# Mutating a nanobody against an Enterococcus faecalis recombinase family protein

The target is a recombinase family protein from Enterococcus faecalis, and the sequence used here may be a single domain of it. The binder is a nanobody (VHH) of 119 residues. Every structure and binding outcome below is predicted by computation, and none is measured.

Target sequence: MSLYGYSRVNNKKYVKKLKNIGVKKIFIETSIDSENELKKLLSLVQPKDEILVPKINLFTKNIVDLSSIVSTLNVSGISVTFIDDNLTFKCTPNNK

Starting design: EVKLVESGGGLVQPGGSLRLSCAASGFTLSNYDTGWYRQTPGKQRDLVADIDSDGNTNYGDSVKGRFTISRDNTKNTVYLQMNSLKPEDTAVYYCARLDIEEPGITWYWGQGTQVTVSS

Co-folded model of the target and the binder:
């Protein structure tokens, strides 16, 4: 239903890329080691929502966490797209 | 209440022109970044043009030189002048207010107005 943007770093190039796509809100971390905005986003999203991230490494530092978080989101009906990687993890049809 | 109401859409021939209007109420338009986005079915909304509080403008690559965004502060209204229209410009056009929340950005959307470019 709603489209959100997320970036782990406040980089002008990536923020502009998300800004060029009309979303409801972009969440951007305020410090290098913070995940406060990611936590807010993950608590906010509902089934059929979509998350856009400029690149995979802008979602999380830890690749193991990436797989777990994306899988949990997909099961909950939320899709995730990594724009520069041209990669979309669509929610499964069973979870509507 | 923050409210954005688009108008001026319609059917126009290729090569024609339209002017879209976005009347704002509940806030002073010149204090915010505002802009126009467009959407075709099954696709995300794409930036067409925006204008910041200082009056600086930015355009999507596909509309540069053909479209002009402007603002009339006395009418609290933002405009999109669309010239040399092409069939690929067919879309629903949305007006938006962008709240820069440092570092995040929140969009407040209007209801949209349909533009159809067809012979």
């Amino acid at each position: 239903m709603s489209l959100y943007g997320y970036s782990r770093v406040n980089n002008k190039k990536y923020v502009k890329k998300l800004k060029n796509i009309g979303v409801k809100k972009i969440f951007i971390e305020t410090s290098i080691d913070s995940e406060n905005e990611l936590k807010k986003l993950l608590s906010l999203v509902q089934p059929k929502d979509e998350i856009l991230v400029p690149k995979i490494n802008l979602f999380t530092k830890n690749i193991v966490d990436l797989s777990s978080i994306v899988s949990t989101l997909n099961v909950s009906g939320i899709s995730v797209t990594f724009i520069d990687d041209n990669l979309t993890f669509k929610c499964t049809p069973n979870n509507k | 209440e923050v409210k954005l109401v688009e108008s001026g859409g319609g059917l126009v021939q290729p090569g024609g022109s339209l002017r879209l209007s976005c009347a704002a109420s509940g806030f002073t338009l010149s204090n915010y970044d505002t802009g126009w986005y467009r959407q075709t079915p099954g696709k995300q909304r794409d930036l067409v043009a925006d204008i910041d509080s200082d009056g600086n403008t930015n355009y999507g690559d596909s509309v540069k030189g053909r479209f002009t965004i402007s603002r009339d502060n006395t009418k609290n209204t933002v405009y999109l002048q669309m010239n040399s229209l092409k069939p690929e410009d067919t879309a629903v056009y949305y007006c938006a207010r962008l709240d820069i929340e440092e570092p995040g950005i929140t969009w407040y959307w209007g209801q949209g107005t349909q533009v159809t470019v067809s012979s």

Residues are numbered sequentially along each chain, without an antibody numbering scheme.

The starting design meets the target mainly through its framework and CDR3, the third of its binding loops. In CDR3, I105 and W107 form backbone hydrogen bonds with target strand residues I26 and K24, respectively. Binder P103 rests against target I28 and T30, and binder E101 makes a salt bridge with target K25. On a target helix, K19 is surrounded by binder L98, I105 and W107, and its charge pairs with D33 of CDR1. Framework residues Y37, Q44, R45, L47 and W109 cover the target stretch from K19 to G22.

Each design is made from, and compared with, the best one so far, called the parent.

## 1. P103K

With P103K in CDR3, computed binding goes down sharply. The parent's proline lies against target I28 and T30, while the mutant cannot be placed reliably on the target, so its contacts are unknown. Lysine replaces a rigid ring with a flexible, charged chain. In this parent, the loop may depend on the proline to hold its shape.

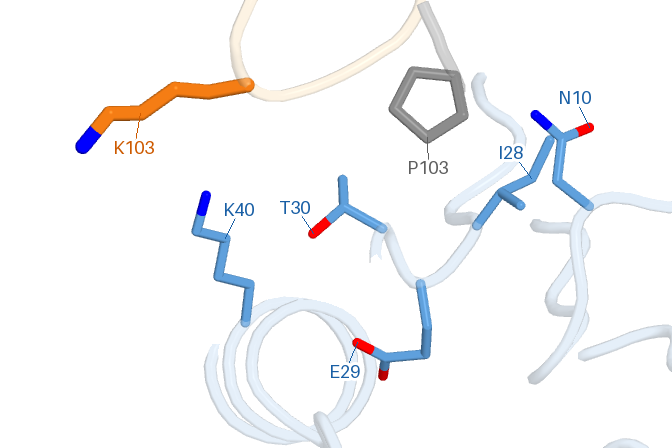
P103K laid onto the parent's pose near target I28, T30 and K40, with the old side chain in gray, the new one in orange and target residues in blue. Here and below, any dashes link polar atoms that lie close in one sampled model; only those that persist from model to model count as bonds in the text.

## 2. P103L

Leucine at the same position, P103L, also sends computed binding far down. No dependable binding geometry emerges to show whether it keeps the contacts with target I28 and T30. Since leucine is uncharged and hydrophobic, charge alone is unlikely to explain the previous result, and nonpolar character does not seem enough to replace proline here.

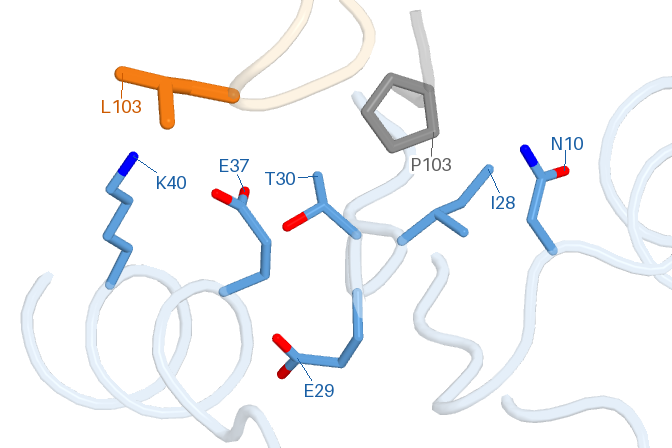
P103L superimposed on the parent's pose, beside target I28, T30 and E37.

## 3. I105M

The CDR3 mutation I105M lowers computed binding by a wide margin. Isoleucine sits against target K19 and I26 while its backbone bonds to that of I26. With methionine, the position of the nanobody becomes uncertain. Isoleucine branches at its beta carbon and favors an extended backbone, so a flexible, unbranched chain may support this strand pairing less well.

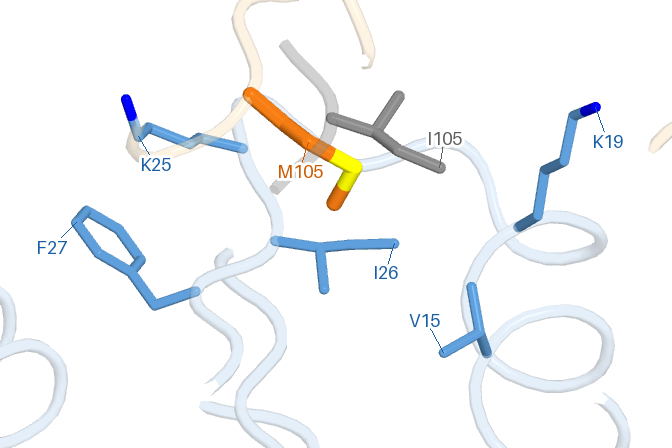
I105M placed on the parent's pose, among target V15, K19 and I26.

## 4. D33E

Computed binding goes up greatly with D33E in CDR1. Both aspartate and glutamate form a salt bridge with target K19, so the partner and the type of contact stay the same. The extra methylene may let the carboxylate meet the lysine with less strain, although the contacts alone do not account for so large a gain. D33E is carried forward into the new parent.

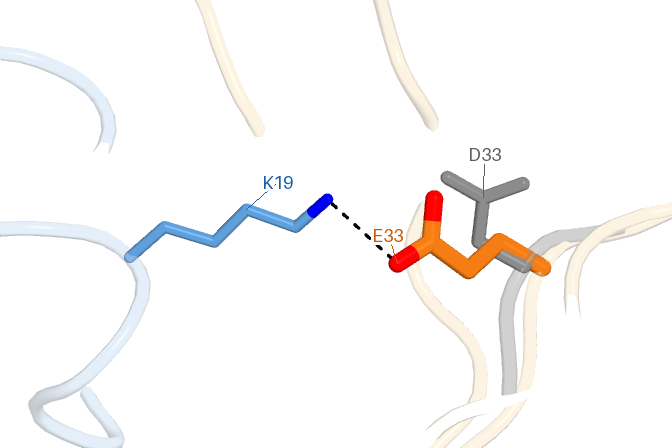
D33E shown with target K19.

## 5. T106I

Changing the CDR3 threonine to isoleucine, T106I, brings computed binding down steeply. Threonine only grazes target K24 and K25, and the mutant has no trustworthy placement. Isoleucine keeps the beta branch but loses the hydroxyl. A nonpolar group may be a poor neighbor for these lysines, or the hydroxyl may help organize the loop.

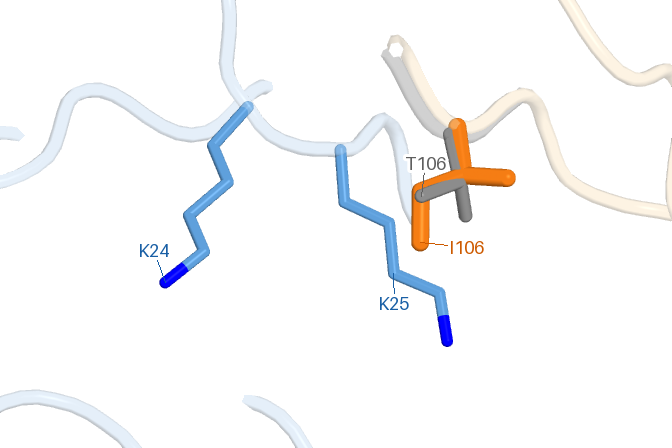
T106I next to target K24 and K25.

## 6. T106W

T106W puts a large aromatic ring at the same site, and computed binding again drops heavily. The prediction does not settle on a complex, so what replaces the light contact with target K24 and K25 is unknown. Hydrophobic side chains of quite different sizes both fare badly, which suggests a preference for something small and polar.

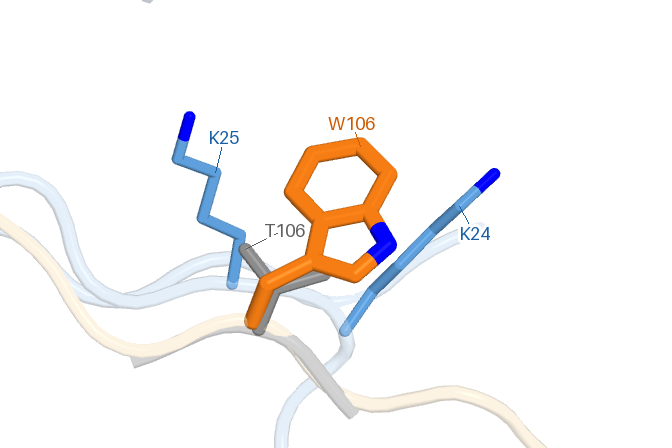
T106W alongside target K24 and K25.

## 7. W107Q

With W107Q in CDR3, computed binding goes far down. The tryptophan lies across target K19, V23 and I26, and its backbone bonds to target K24. The glutamine design cannot be positioned with confidence. Glutamine could in principle make the same backbone bond, so the likelier cause is the loss of a broad nonpolar face against this patch.

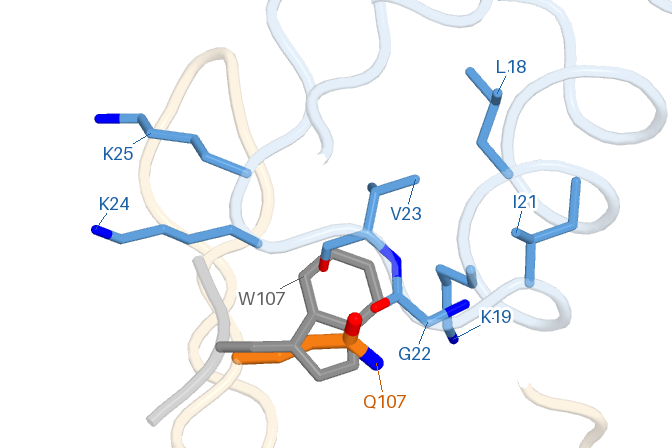
W107Q with target K19, G22, V23 and K24 around it.

## 8. E101Q

E101Q removes a negative charge from CDR3, and computed binding goes down. The parent's glutamate forms a salt bridge with target K25, whereas glutamine makes only faint contact with that lysine. The side chains are nearly the same size, which points to the charge as the useful feature in this parent.

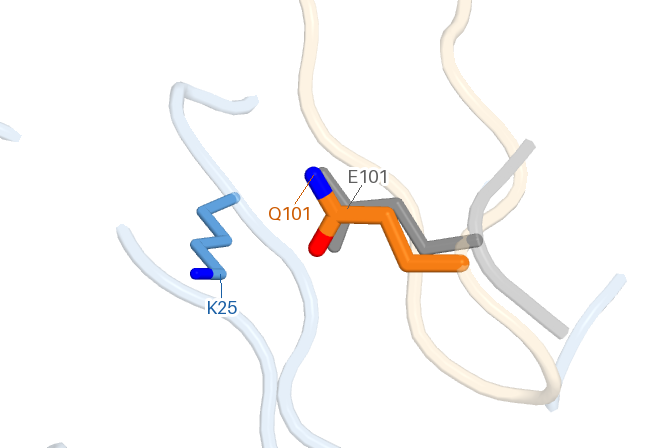
E101Q shown with target K25.

## 9. I105L

Swapping isoleucine for its isomer, I105L, causes a large fall in computed binding. The parent's residue contacts target K19 and I26, but the leucine design yields no reliable arrangement to compare. Size and hydrophobicity hardly change, while the branch moves one carbon outward. As with methionine, the inference is that this position is sensitive to shape.

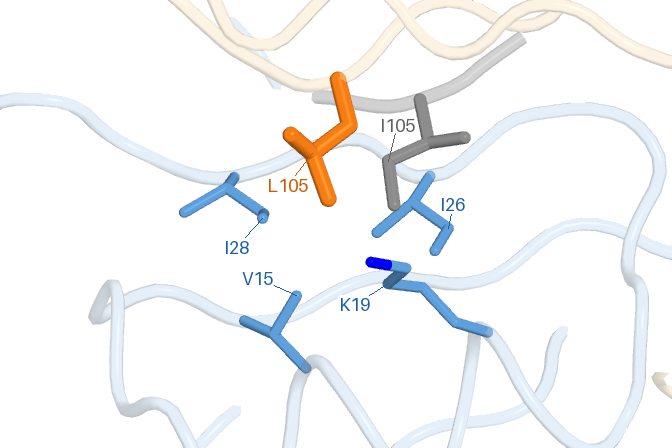
I105L among target V15, K19, I26 and I28.

## 10. P103K

P103K is now made in the parent carrying E33, and computed binding goes up. Here the proline touches target N10, I28 and T30. Lysine instead makes a backbone hydrogen bond with target I28 and lies against target E37, though it also approaches the like charge of target K40. Nearby, binder E102 gains contact with target T30, and binder E101 loses its salt bridge to target K25.

Unlike proline, lysine has a backbone NH to donate, which may extend the pairing with the target strand enough to outweigh the costs. The same mutation does badly in design 1, and only D33E separates the two. Perhaps a better anchor at target K19 lets the loop rearrange without dislodging the nanobody. The parent now carries D33E and P103K.

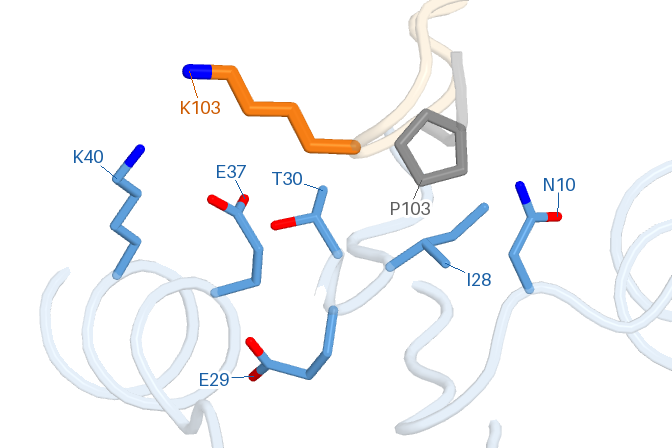
P103K near target I28, T30, E37 and K40.

## 11. I105L

Repeated in this new parent, I105L still drives computed binding down sharply. This time the contacts can be read: leucine keeps those with target K19 and I26, retains the backbone bond and also reaches target V15. In the framework, Q44 gains contact with target L3 and Y37 loses it with target I21. These small shifts do not explain the size of the drop, though a need for beta branching fits every substitution tried here.

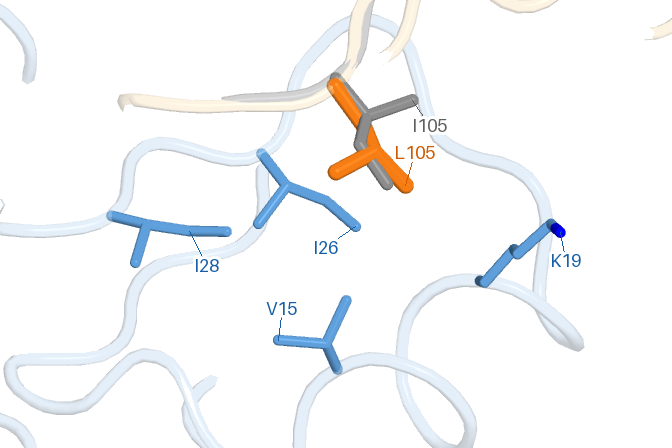
I105L with target V15, K19, I26 and I28 drawn.

## 12. E102Y

Computed binding falls a long way with E102Y in CDR3. Glutamate and tyrosine both rest against target T30, and the only other change is a new contact between binder Q44 and target L3. The contacts leave this result unexplained. The lost charge or added bulk may affect the loop itself.

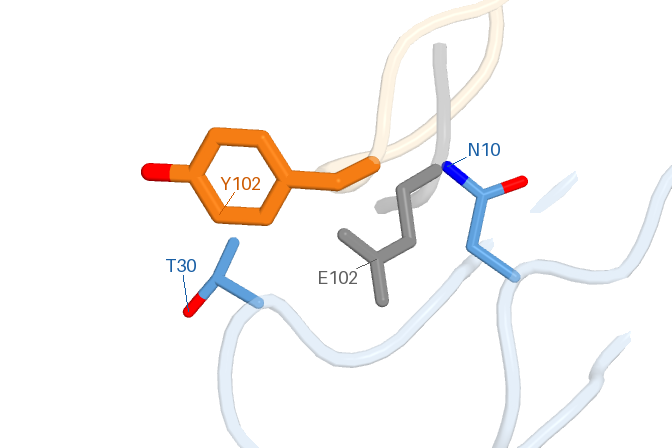
E102Y near target N10 and T30, with the parent laid onto the new pose.

## 13. W107F

W107F trims the aromatic side chain to a single ring, and computed binding goes up. Phenylalanine keeps the contacts with target K19, V23 and I26 and the backbone bond to target K24. It gives up target G22 and now leans on K24 as well. In the framework, R45 gains a backbone hydrogen bond with target G22 and Q44 touches target L3, while Y37 loses contact with target I21.

Taken with W107Q, this suggests that the site needs a nonpolar face, and that a smaller ring supplies one while leaving the framework room to settle. W107F joins D33E and P103K in the parent.

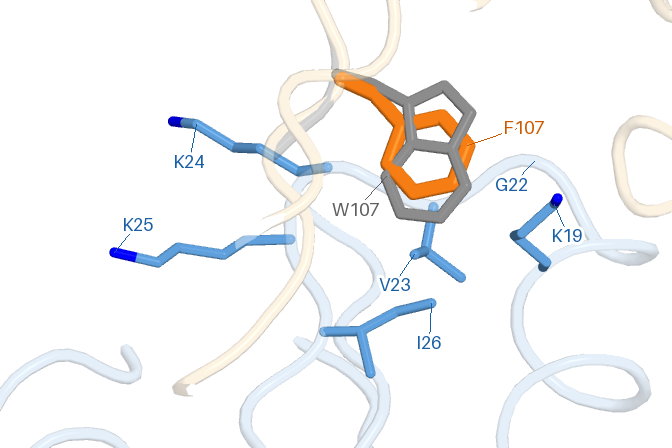
W107F amid target K19, G22, V23, K24 and I26.

## 14. L98E

Introducing an acid into CDR3 with L98E takes computed binding down steeply. Leucine lies against target K19, and glutamate forms a salt bridge with the same residue. That lysine already has a partner in binder E33. Another carboxylate may repel the first and be costly to strip of water, while removing nonpolar cover from the lysine's hydrocarbon chain.

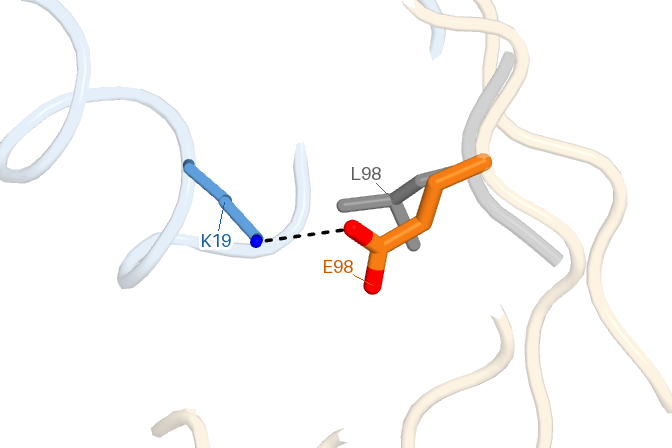
L98E beside target K19.

## 15. K103Y

K103Y leaves computed binding about the same. Tyrosine keeps the backbone bond to target I28 and the contact with target E37. It loses contact with target T30 but also removes the like charge near target K40. Such different side chains performing alike supports the idea that the gain in design 10 comes from the backbone. The parent keeps K103.

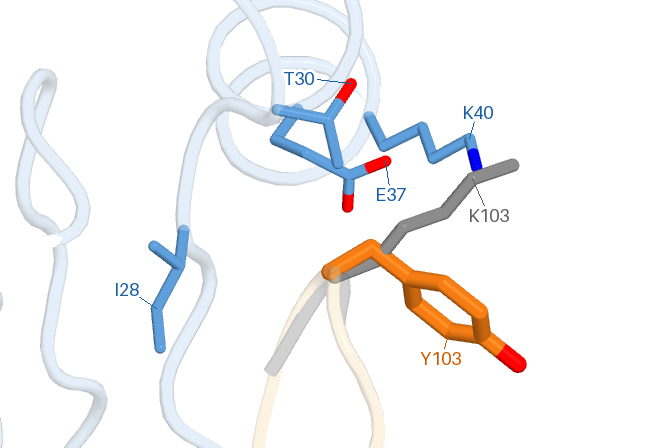
K103Y with target I28, T30, E37 and K40.

## 16. N58D

With N58D in CDR2, computed binding is essentially unchanged. Asparagine just brushes target K16, and aspartate turns this into a salt bridge. The pair probably lies at the rim of the interface, where water competes for both charges and pairing them gains little. The mutation is not kept.

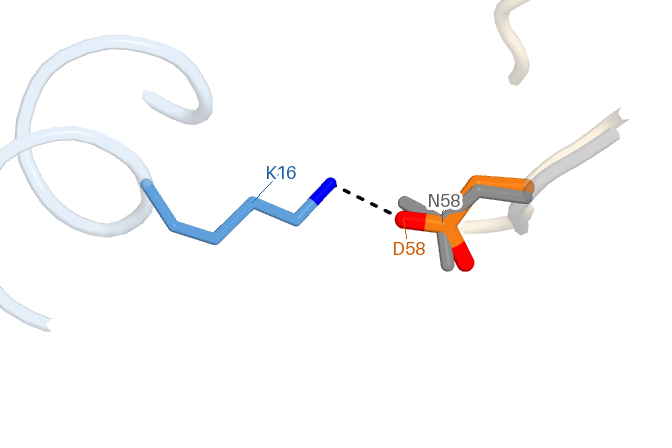
N58D next to target K16.

## 17. G104R

Computed binding holds roughly level when G104R adds a long side chain to CDR3. Glycine has only marginal contact with target I26 and I28. Arginine lies against target F27 and forms a salt bridge with target E37, but comes close to target K40. Binder K103 is no longer near that lysine, and binder I105 and T106 gain contacts with target I28 and K25, respectively.

The added contacts may be offset by the cost of ordering arginine, and the repulsion appears only to move from one residue to another. G104 stays in the parent.

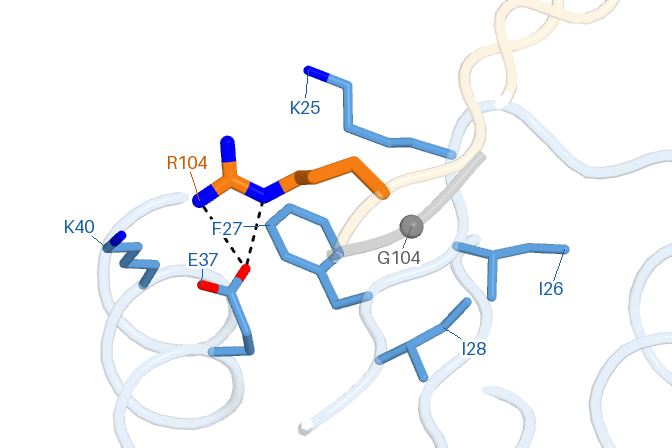
G104R near target F27, I28, E37 and K40.

## 18. T106D

T106D makes no appreciable difference to computed binding. Where threonine skims target K24 and K25, aspartate sits against K25 and forms a salt bridge with it. Set beside the isoleucine and tryptophan results, this fits a position that accepts small polar residues but draws little benefit from a charge pair. The parent retains T106.

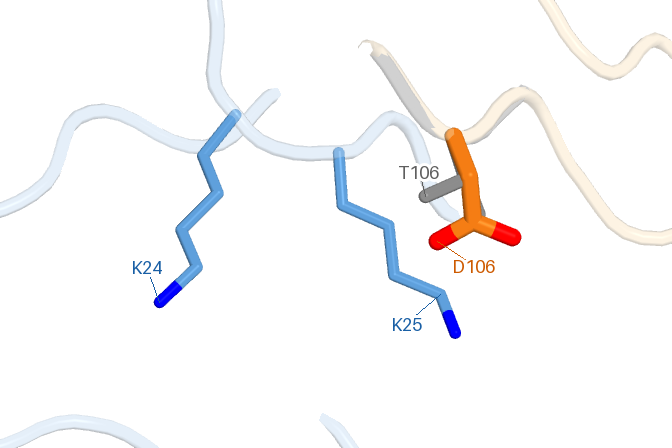
T106D beside target K24 and K25.

## The final design

The best design is design 13, which carries D33E, P103K and W107F. Its computed binding is far above that of the starting design, and its interface is predicted with confidence.

Final sequence: EVKLVESGGGLVQPGGSLRLSCAASGFTLSNYETGWYRQTPGKQRDLVADIDSDGNTNYGDSVKGRFTISRDNTKNTVYLQMNSLKPEDTAVYYCARLDIEEKGITFYWGQGTQVTVSS

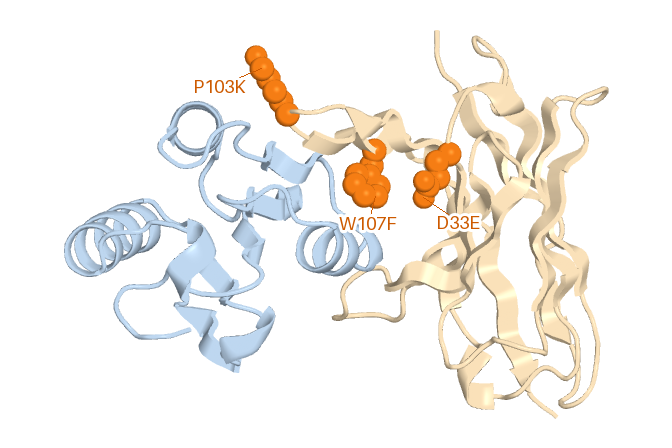
The whole final complex, with the target in pale blue, the binder in pale orange and the side chains changed by D33E, P103K and W107F as orange spheres.

## What this target wants from a binder

The predictions favor a binder that surrounds target K19 and pairs its CDR3 backbone with the target strand from K24 to I28. Around K19, they prefer glutamate to aspartate at binder position 33, with nonpolar leucine at 98. Along the strand, they favor isoleucine at binder position 105 and an aromatic ring at 107, with phenylalanine ahead of tryptophan. Once E33 is present, binder position 103 benefits from a residue whose backbone can bond to target I28, and lysine and tyrosine serve about equally. Framework residues Y37, Q44, R45, L47 and W109 cover target K19 to V23 in the model, but their side chain preferences are untested.

On the binder, the predictions argue against an acid at 98, tyrosine in place of E102, leucine or methionine at 105, hydrophobic replacements at 106 and glutamine at 107. New salt bridges to target K16, K25 or E37 are tolerated but leave computed binding about level. The predicted gains come from adjusting reach, ring size and backbone pairing at positions already in the interface, and a mutation's effect can depend on the parent that receives it.